# Reading the interface of a minibinder against TsaB

The starting design was a helical minibinder of 72 residues, modelled against TsaB, the dimerization subunit of the tRNA threonylcarbamoyltransferase complex from Alphaproteobacteria.

Target sequence: MILAIDTSTAACSTALFGVNGQLVERRHEVIGRGHAEKLVPMVEELLGDHVPTQIIVGVGPGSFTGIRVGIAASQGLSIGWSVPLYGMSSLALLAAAAVGTDKVAAAMQGGHGELFVQQFTCKPLAPVADHQSLAPPAAARVIDAATVVGPGAQTLVDARHTGEALDQYPDAANTMHLPKPLRSLAPKPLYGRPPDAKPKAA

Starting binder: MESFDENFKKVFEELAGEDFTFIELVEFLLELFFEALDELEEEGFDDDEIYDELLLDFKEAIKEIVKKKKKK

Here is the predicted structure of the unmutated complex.
């Protein structure tokens, strides 16, 4: 069985998949904050008596605190169960919700008035380029998919004046829609932009 | 940063002797991990190196608990 987790946004999202990749159970709660105290009890309820054979965790981009909670919890569970842990892009997970379109984009709120954005082909589901952190007008110039998915989607569509926005958070139940290369990343955070200088360390 | 690693070692030695499930131990250690991270962020430490170092301490604590439970 496969355990999937994404905590990169206001949603605390978990899913359990069976032998054939079929969804067995899911929990998806919009909690805002408090992922650290909510995630592990949710996983316990999700699993019941099952023990997963691998874990796939959303690595972002997204909320720094939320991503860190998901990865830290998954690392602890992986060690304790002695099972492999892999990462998945939270933008790719958003794109997976739009099965059947020609291409799709994912968009989330980033910092400093920017959006984390990435465009995908749908058949197969594959990124066109690396994700970017862009102001909405700049994102509107580089993203040409008619459908945009994510909590930043409406902002992008408004700036572009075309297309449609699907307002939803990354959902762990969509994990097995990802091709294996998109759900076999290193379990390390994907930050949306380079970190700032660190003058406090001096 | 040495004090955080020392606190983890003391806490997990006591918890390893308790009748907790593995998931309960992960939950306790995860809460301690993020409490320490919040304190360091309030003191002005907020970079990926500090997170990575604390994460390594957390993972080592989990490994030590797993070792002790297997011997018991």
């Amino acid at each position: 069985m496969i355990l999937a987790i994404d905590t990169s946004t206001a949603a605390c999202s978990t899913a359990l998949f069976g032998v054939n990749g079929q969804l067995v159970e899911r929990r998806h709660e919009v909690i805002g904050r408090g992922h650290a105290e909510k995630l592990v009890p949710m996983v316990e309820e999700l699993l019941g008596d099952h023990v997963p054979t691998q874990i796939i965790v959303g690595v972002g981009p997204g909320s720094f605190t939320g991503i860190r909670v998901g990865i830290a919890a998954s690392q602890g569970l992986s060690i304790g169960w002695s099972v492999p842990l892999y990462g998945m892009s939270s933008l790719a997970l958003l794109a997976a919700a739009a099965v059947g379109t020609d291409k799709v984009a994912a968009a989330m709120q980033g910092g400093h008035g920017e959006l984390f954005v990435q465009q995908f082909t749908c058949k197969p589901l594959a990124p066109v380029a690396d994700h970017q952190s862009l102001a909405p007008p700049a994102a509107a110039r580089v993203i040409d998919a008619a459908t945009v998915v994510g909590p930043g989607a409406q902002t992008l569509v408004d700036a572009r004046h075309t297309g449609e926005a699907l307002d939803q958070y990354p959902d762990a139940a969509n994990t097995m829609h990802l091709p294996k290369p998109l759900r076999s990343l290193a379990p390390k955070p994907l930050y949306g932009r380079p970190p700032d200088a660190k003058p406090k360390a001096a | 940063m040495e004090s955080f690693d020392e606190n983890f070692k003391k806490v997990f030695e006591e918890l390893a002797g308790e009748d907790f499930t593995f998931i309960e131990l992960v939950e306790f250690l995860l809460e301690l991990f993020f409490e320490a991270l919040d304190e360091l962020e309030e003191e002005g430490f907020d970079d990926d190196e500090i997170y990575d170092e604390l994460l390594l301490d957390f993972k080592e604590a989990i490994k030590e608990i797993v070792k002790k439970k297997k011997k018991k």

The binder lay against a mostly helical surface. On its second helix, F22 and V26 rested on target L77, I23 on target E44 and W81, and L30, F33 and F34 around target A72. On its third helix, F58, K59, I62 and K63 covered target Q75, G76 and I79. Binder E41 and D48 formed salt bridges with target R68.

All structures and verdicts here come from computed predictions, with no affinity measured. Each variant changed only the binder and was compared with the current lead, initially the starting design.

## 1. K63E

K63E was inferior by the score and was dropped. The third-helix lysine had lain against target I79, whereas the variant could not be placed with confidence. Lysine has a long hydrocarbon stem, so the shorter, oppositely charged glutamate may have made a poorer cover for that isoleucine.

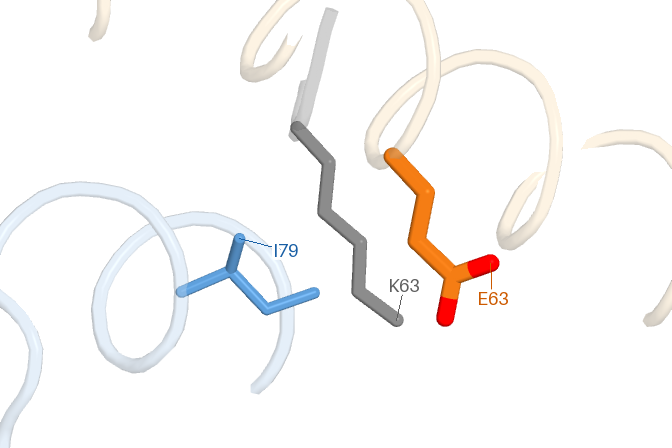
K63E beside target I79, with the old side chain in gray, the new one in orange and the target in blue. These views use one predicted model apiece and draw its polar contacts as dashes; the text goes by what most predictions agree on, which may be fewer bonds.

## 2. D47G

This substitution was predicted to be advantageous, and the variant became the current lead. The third-helix aspartate had only grazed target R68, while glycine made a backbone hydrogen bond to it. Removing the side chain may have let the main chain settle closer, or eased the crowding of negative charge beside binder D48.

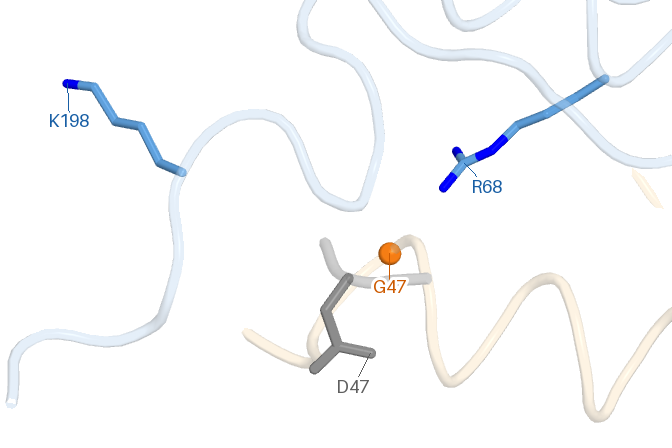
D47G with target R68 and K198.

## 3. I23H, L30W and I62T

Together these were far inferior by the score, so the lead stayed. Binder I23 had contacted target E44 and W81, L30 target A72 and A73, and I62 target G76 and I79. Afterwards no reliable binding mode emerged. Two hydrophobic residues had become more polar and another much bulkier, and any of them could have spoiled the fit.

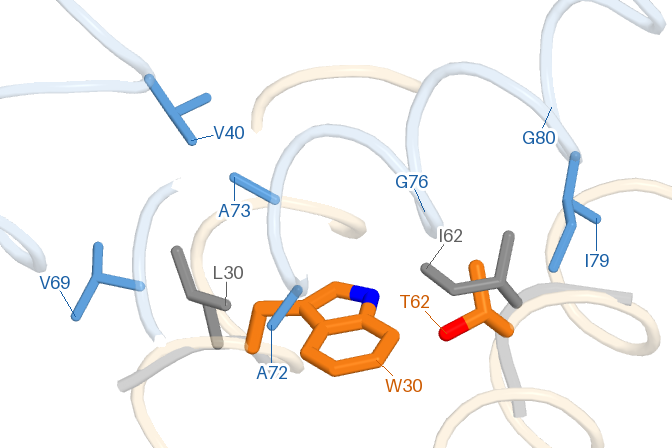
L30W and I62T overlaid on the earlier design's pose, near target A72, A73, G76 and I79.

## 4. E35N

E35N was predicted to be tolerated, without displacing the lead. Neither the acid nor the amide at this second-helix position kept a steady contact with the target, which probably explains the indifference.

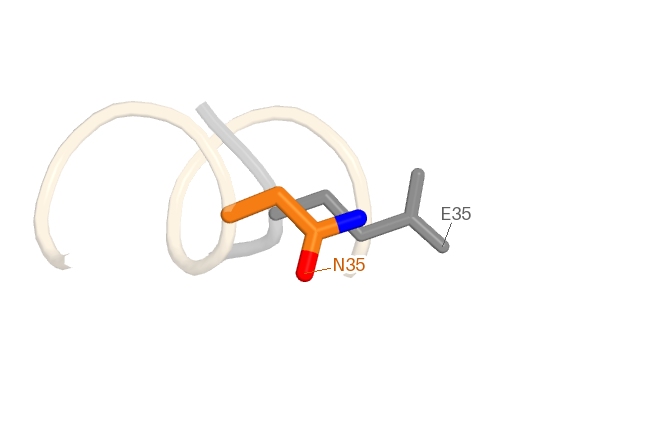
E35N, with no target residue close enough to draw.

## 5. L30I, E41S and D48E

This combination was predicted to be damaging and was set aside. Binder I30 kept the contacts with target A72 and A73 and added A36. However, S41 made no steady contact, and E48 hydrogen-bonded to Y191 in a target loop. Both salt bridges to target R68 were gone, as was the backbone bond from binder G47. Losing that grip on the arginine was a plausible cause, though no substitution was tested alone.

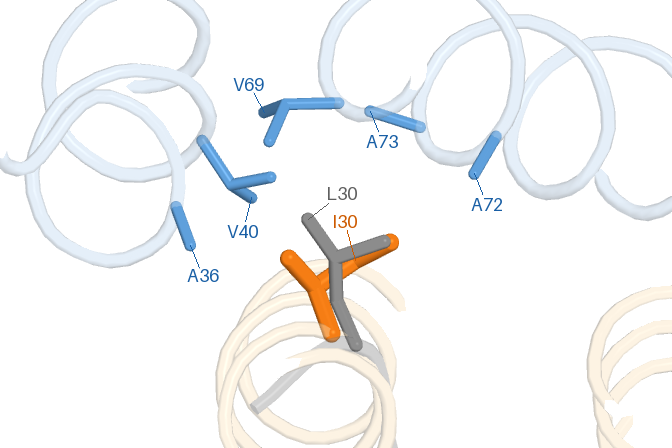
L30I among target A36, V40, V69, A72 and A73.

## 6. I23V, Y51W and K63A

By the score, this variant was far inferior, and the lead was retained. The smaller V23 still touched target E44 but no longer W81. W51 lay against target R68 and A72 without the tyrosine's hydrogen bond to the R68 backbone, and A63 scarcely reached target I79. Binder F22 also lost target L77. Thinner hydrophobic coverage may have been responsible, but the bulky tryptophan could have contributed too.

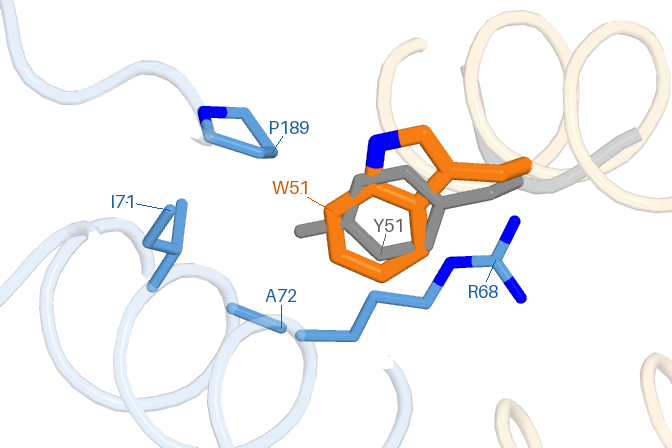
Y51W with target R68, I71, A72 and P189.

## 7. E27L

Leucine here was predicted to be tolerated, and the lead did not change. It sat against target V40 and P41, just as the second-helix glutamate had. Elsewhere, binder F22 gained target W81 while G47 lost its bond to target R68. Giving a nonpolar patch a nonpolar partner looked sensible but brought no net gain.

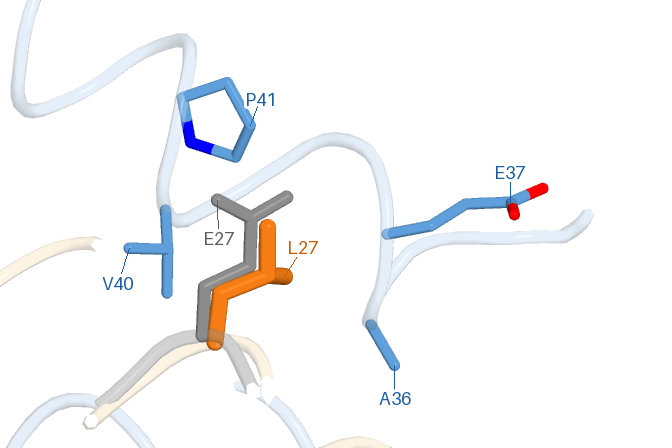
E27L beside target A36, E37, V40 and P41.

## 8. F34L, D48E and K63R

These substitutions were inferior by the score and were discarded. Binder F34 had spanned target R68, V69 and A72, whereas leucine reached only V69. E48 again gave up the salt bridge with target R68 and rested on target Y191. R63 preserved the contact with target I79, but binder I23 lost target W81. Reduced contact around the target arginine may have been the shared problem with variant 5.

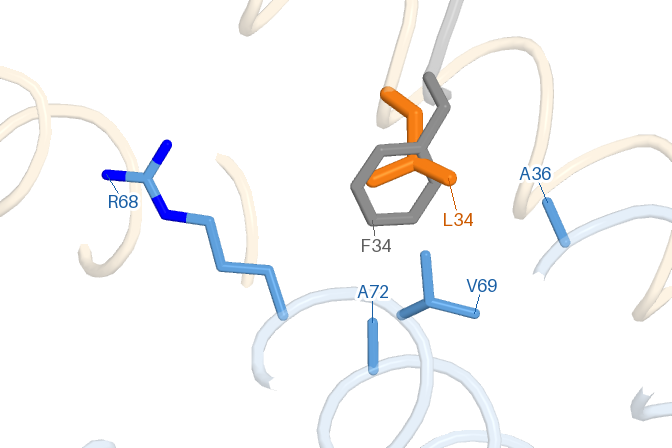
F34L with target A36, R68, V69 and A72.

## 9. E27S

Serine was predicted to be advantageous, making this variant the current lead. It touched target V40 but no longer P41. The G47 backbone bond disappeared, and binder E31 now sat near the like-charged target E37, so the contacts did not explain the gain. Because leucine had also removed the charge without helping, serine's small size may have been what mattered.

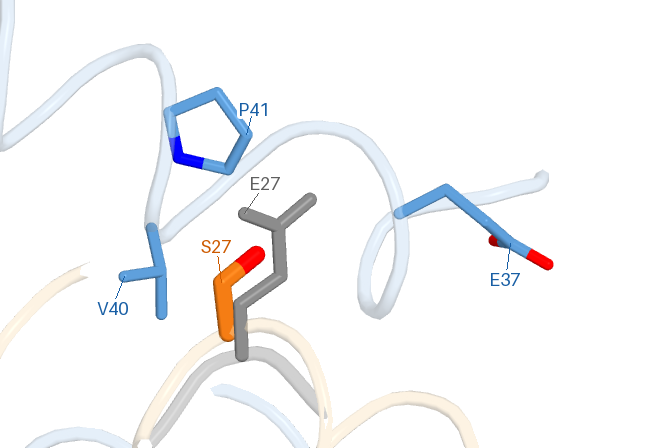
E27S near target E37, V40 and P41.

## 10. I23L, E31I and Y51F

This set was superior by the score and was carried forward as the current lead. Binder I23 had by now been touching target V40, V43 and E44, and leucine exchanged V43 for W81. I31 kept the contact with target E37 while removing an acid from beside an acid. F51 stayed against target R68 without the hydroxyl's hydrogen bond, so that bond appeared dispensable. Less repulsion and better cover for the tryptophan were both plausible benefits, but their shares could not be separated.

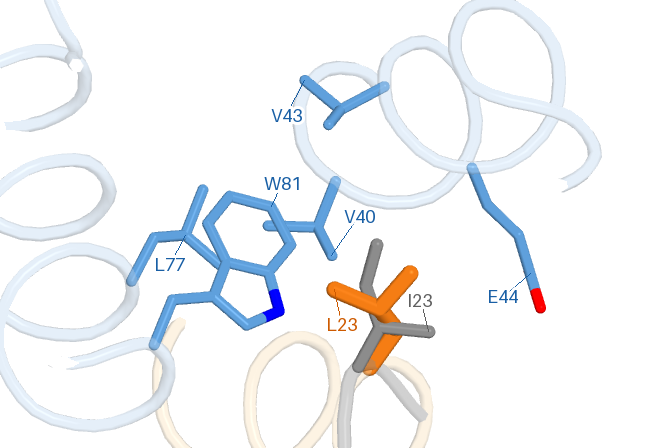
I23L with target V40, V43, E44, L77 and W81.

## 11. F22H, S27M and D48Y

The prediction for this trio was severely damaging, and it was not kept. Binder F22 had covered target L77, G80 and W81, S27 had touched target V40, and D48 had paired with target R68. The variant had no dependable placement. A more polar ring, a longer side chain and a lost negative charge each offered a possible reason.

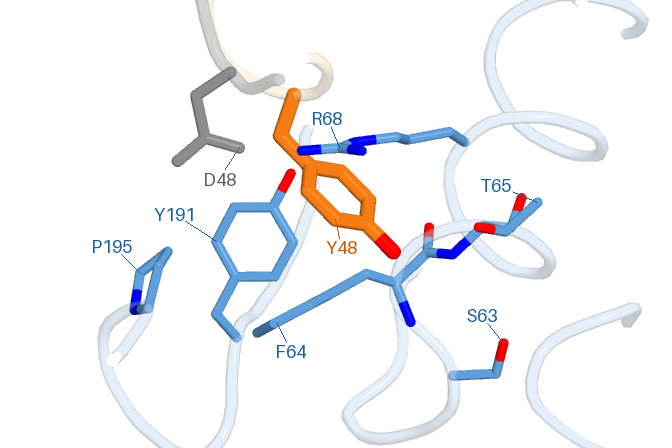
D48Y overlaid on the earlier design's pose, near target T65, R68, Y191 and P195.

## 12. N7Q, L32F and F34I

These were predicted to be tolerated, leaving the lead in place. Position 7 on the first helix and position 32 on the second made no steady target contact before or after. I34 kept target A36, R68 and V69 but lost A72. Binder L30 gained target V69 and I31 gained target A36, while F22 and L23 both lost target W81. Binder E24 left the like-charged target E44, but binder E35 approached target E37. The gains and losses may have cancelled.

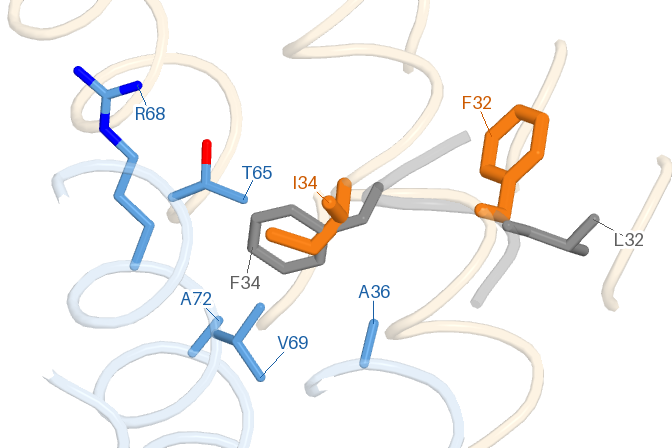
F34I and L32F, with target A36, T65, R68, V69 and A72.

## 13. D38E

D38E was level with the lead by the score and was not adopted. Neither residue held a lasting target contact from this second-helix position, and lengthening the acid by one carbon probably changed little.

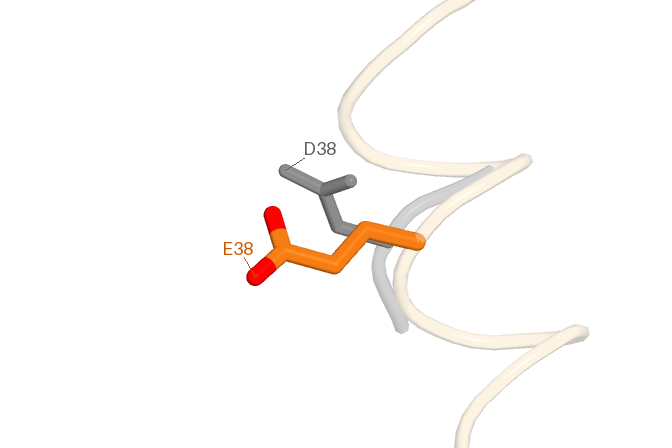
D38E, with no target residue near enough to show.

## 14. L30M, E41T and F58N

The lead survived this variant, which was far inferior by the score. Binder L30 had fitted against target A36, A72 and A73, E41 had paired with target R68, and F58 had lain over target G76. No convincing complex was predicted afterwards. Glycine leaves a flat surface that suits an aromatic ring, so asparagine was a suspect, although the missing charge and the flexible methionine could also have mattered.

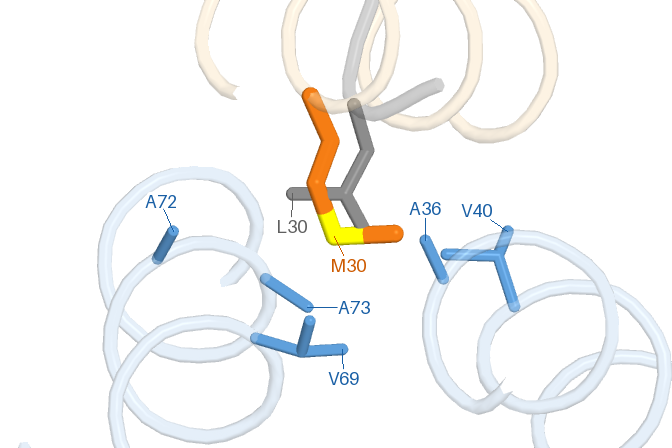
L30M among target A36, V40, V69, A72 and A73.

## 15. F34I

On its own, F34I was predicted to be tolerated, and the lead was unchanged. As in variant 12, isoleucine held target A36, R68 and V69 but not A72. Binder L30, I31 and F51 picked up target V69, A36 and I71 respectively, while F22 and L23 lost target W81. An aromatic ring therefore seemed unnecessary at position 34, perhaps because its neighbours compensated.

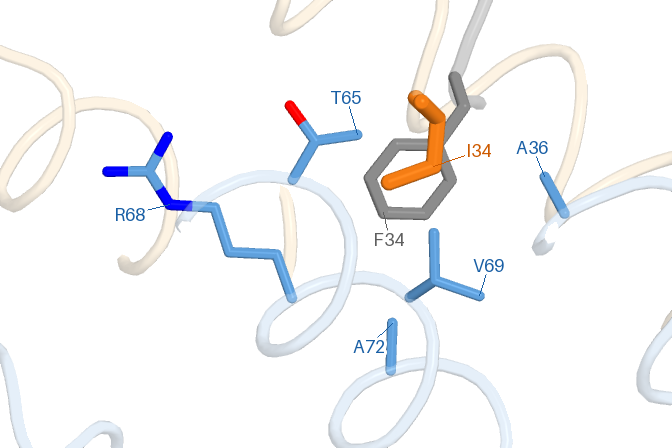
F34I with target A36, T65, R68, V69 and A72.

## 16. I62N

I62N was predicted to be severely damaging and was rejected. The third-helix isoleucine had covered target G76 and I79, and with asparagine the binder could not be confidently positioned. An amide of similar size probably found little to hydrogen-bond with on this nonpolar patch. That would also fit variant 3, which included a polar threonine here.

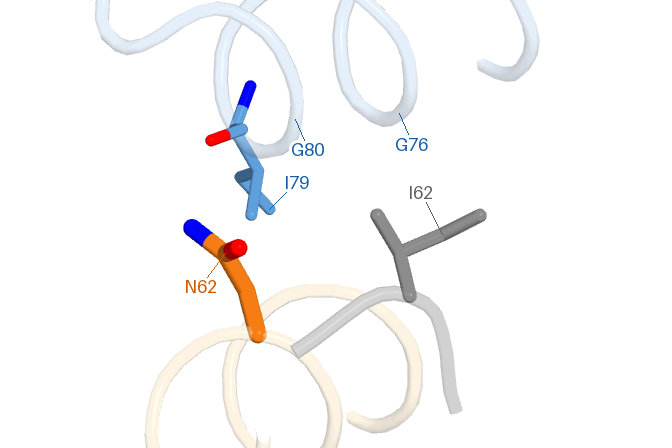
I62N overlaid on the earlier design's pose, with target G76, I79 and G80.

## What the predictions favor on TsaB

Variant 10 was the best overall, carrying I23L, E27S, E31I, D47G and Y51F. It was far superior to the start by the score, and its interface was predicted with confidence.

Final binder: MESFDENFKKVFEELAGEDFTFLELVSFLLILFFEALDELEEEGFDGDEIFDELLLDFKEAIKEIVKKKKKK

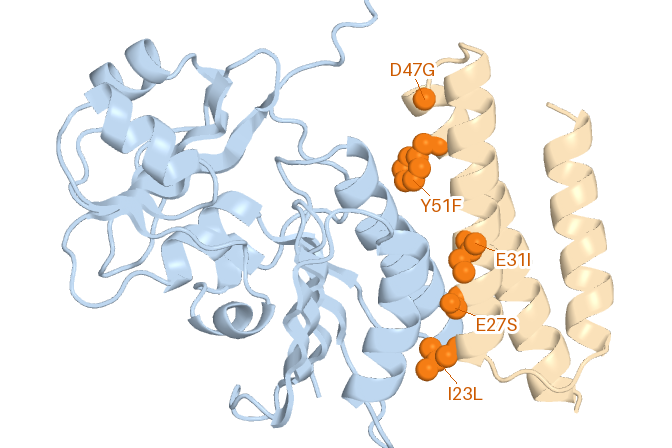
The final complex, with the target in pale blue, the binder in pale orange and side chains that differ from the start as orange spheres.

The predictions favored continuous hydrophobic cover over the target's helices. Binder F22, L23 and V26 supplied it around target L77 and W81, L30, F33, F34 and L55 around target A72, and F58 and I62 over target G76. The evidence was clearest for position 62, where a single polar substitution was enough to undo the modelled complex. Position 34 accepted either phenylalanine or isoleucine.

Around target R68, the favored arrangement was glutamate at binder position 41, aspartate at 48, glycine at 47 and phenylalanine at 51. Every variant that broke one of those salt bridges fared worse, though always alongside other changes. Elsewhere, the models preferred a small serine at 27 facing target V40 and lysine over glutamate at 63 beside target I79. An uncharged residue at 31 near target E37 was favored as part of a combination.

The changes to avoid, on these predictions, were polar residues in the hydrophobic patch and the loss of acids paired with target R68. Substitutions at binder positions 7, 32, 35 and 38, which held no steady target contact, offered no evident gain.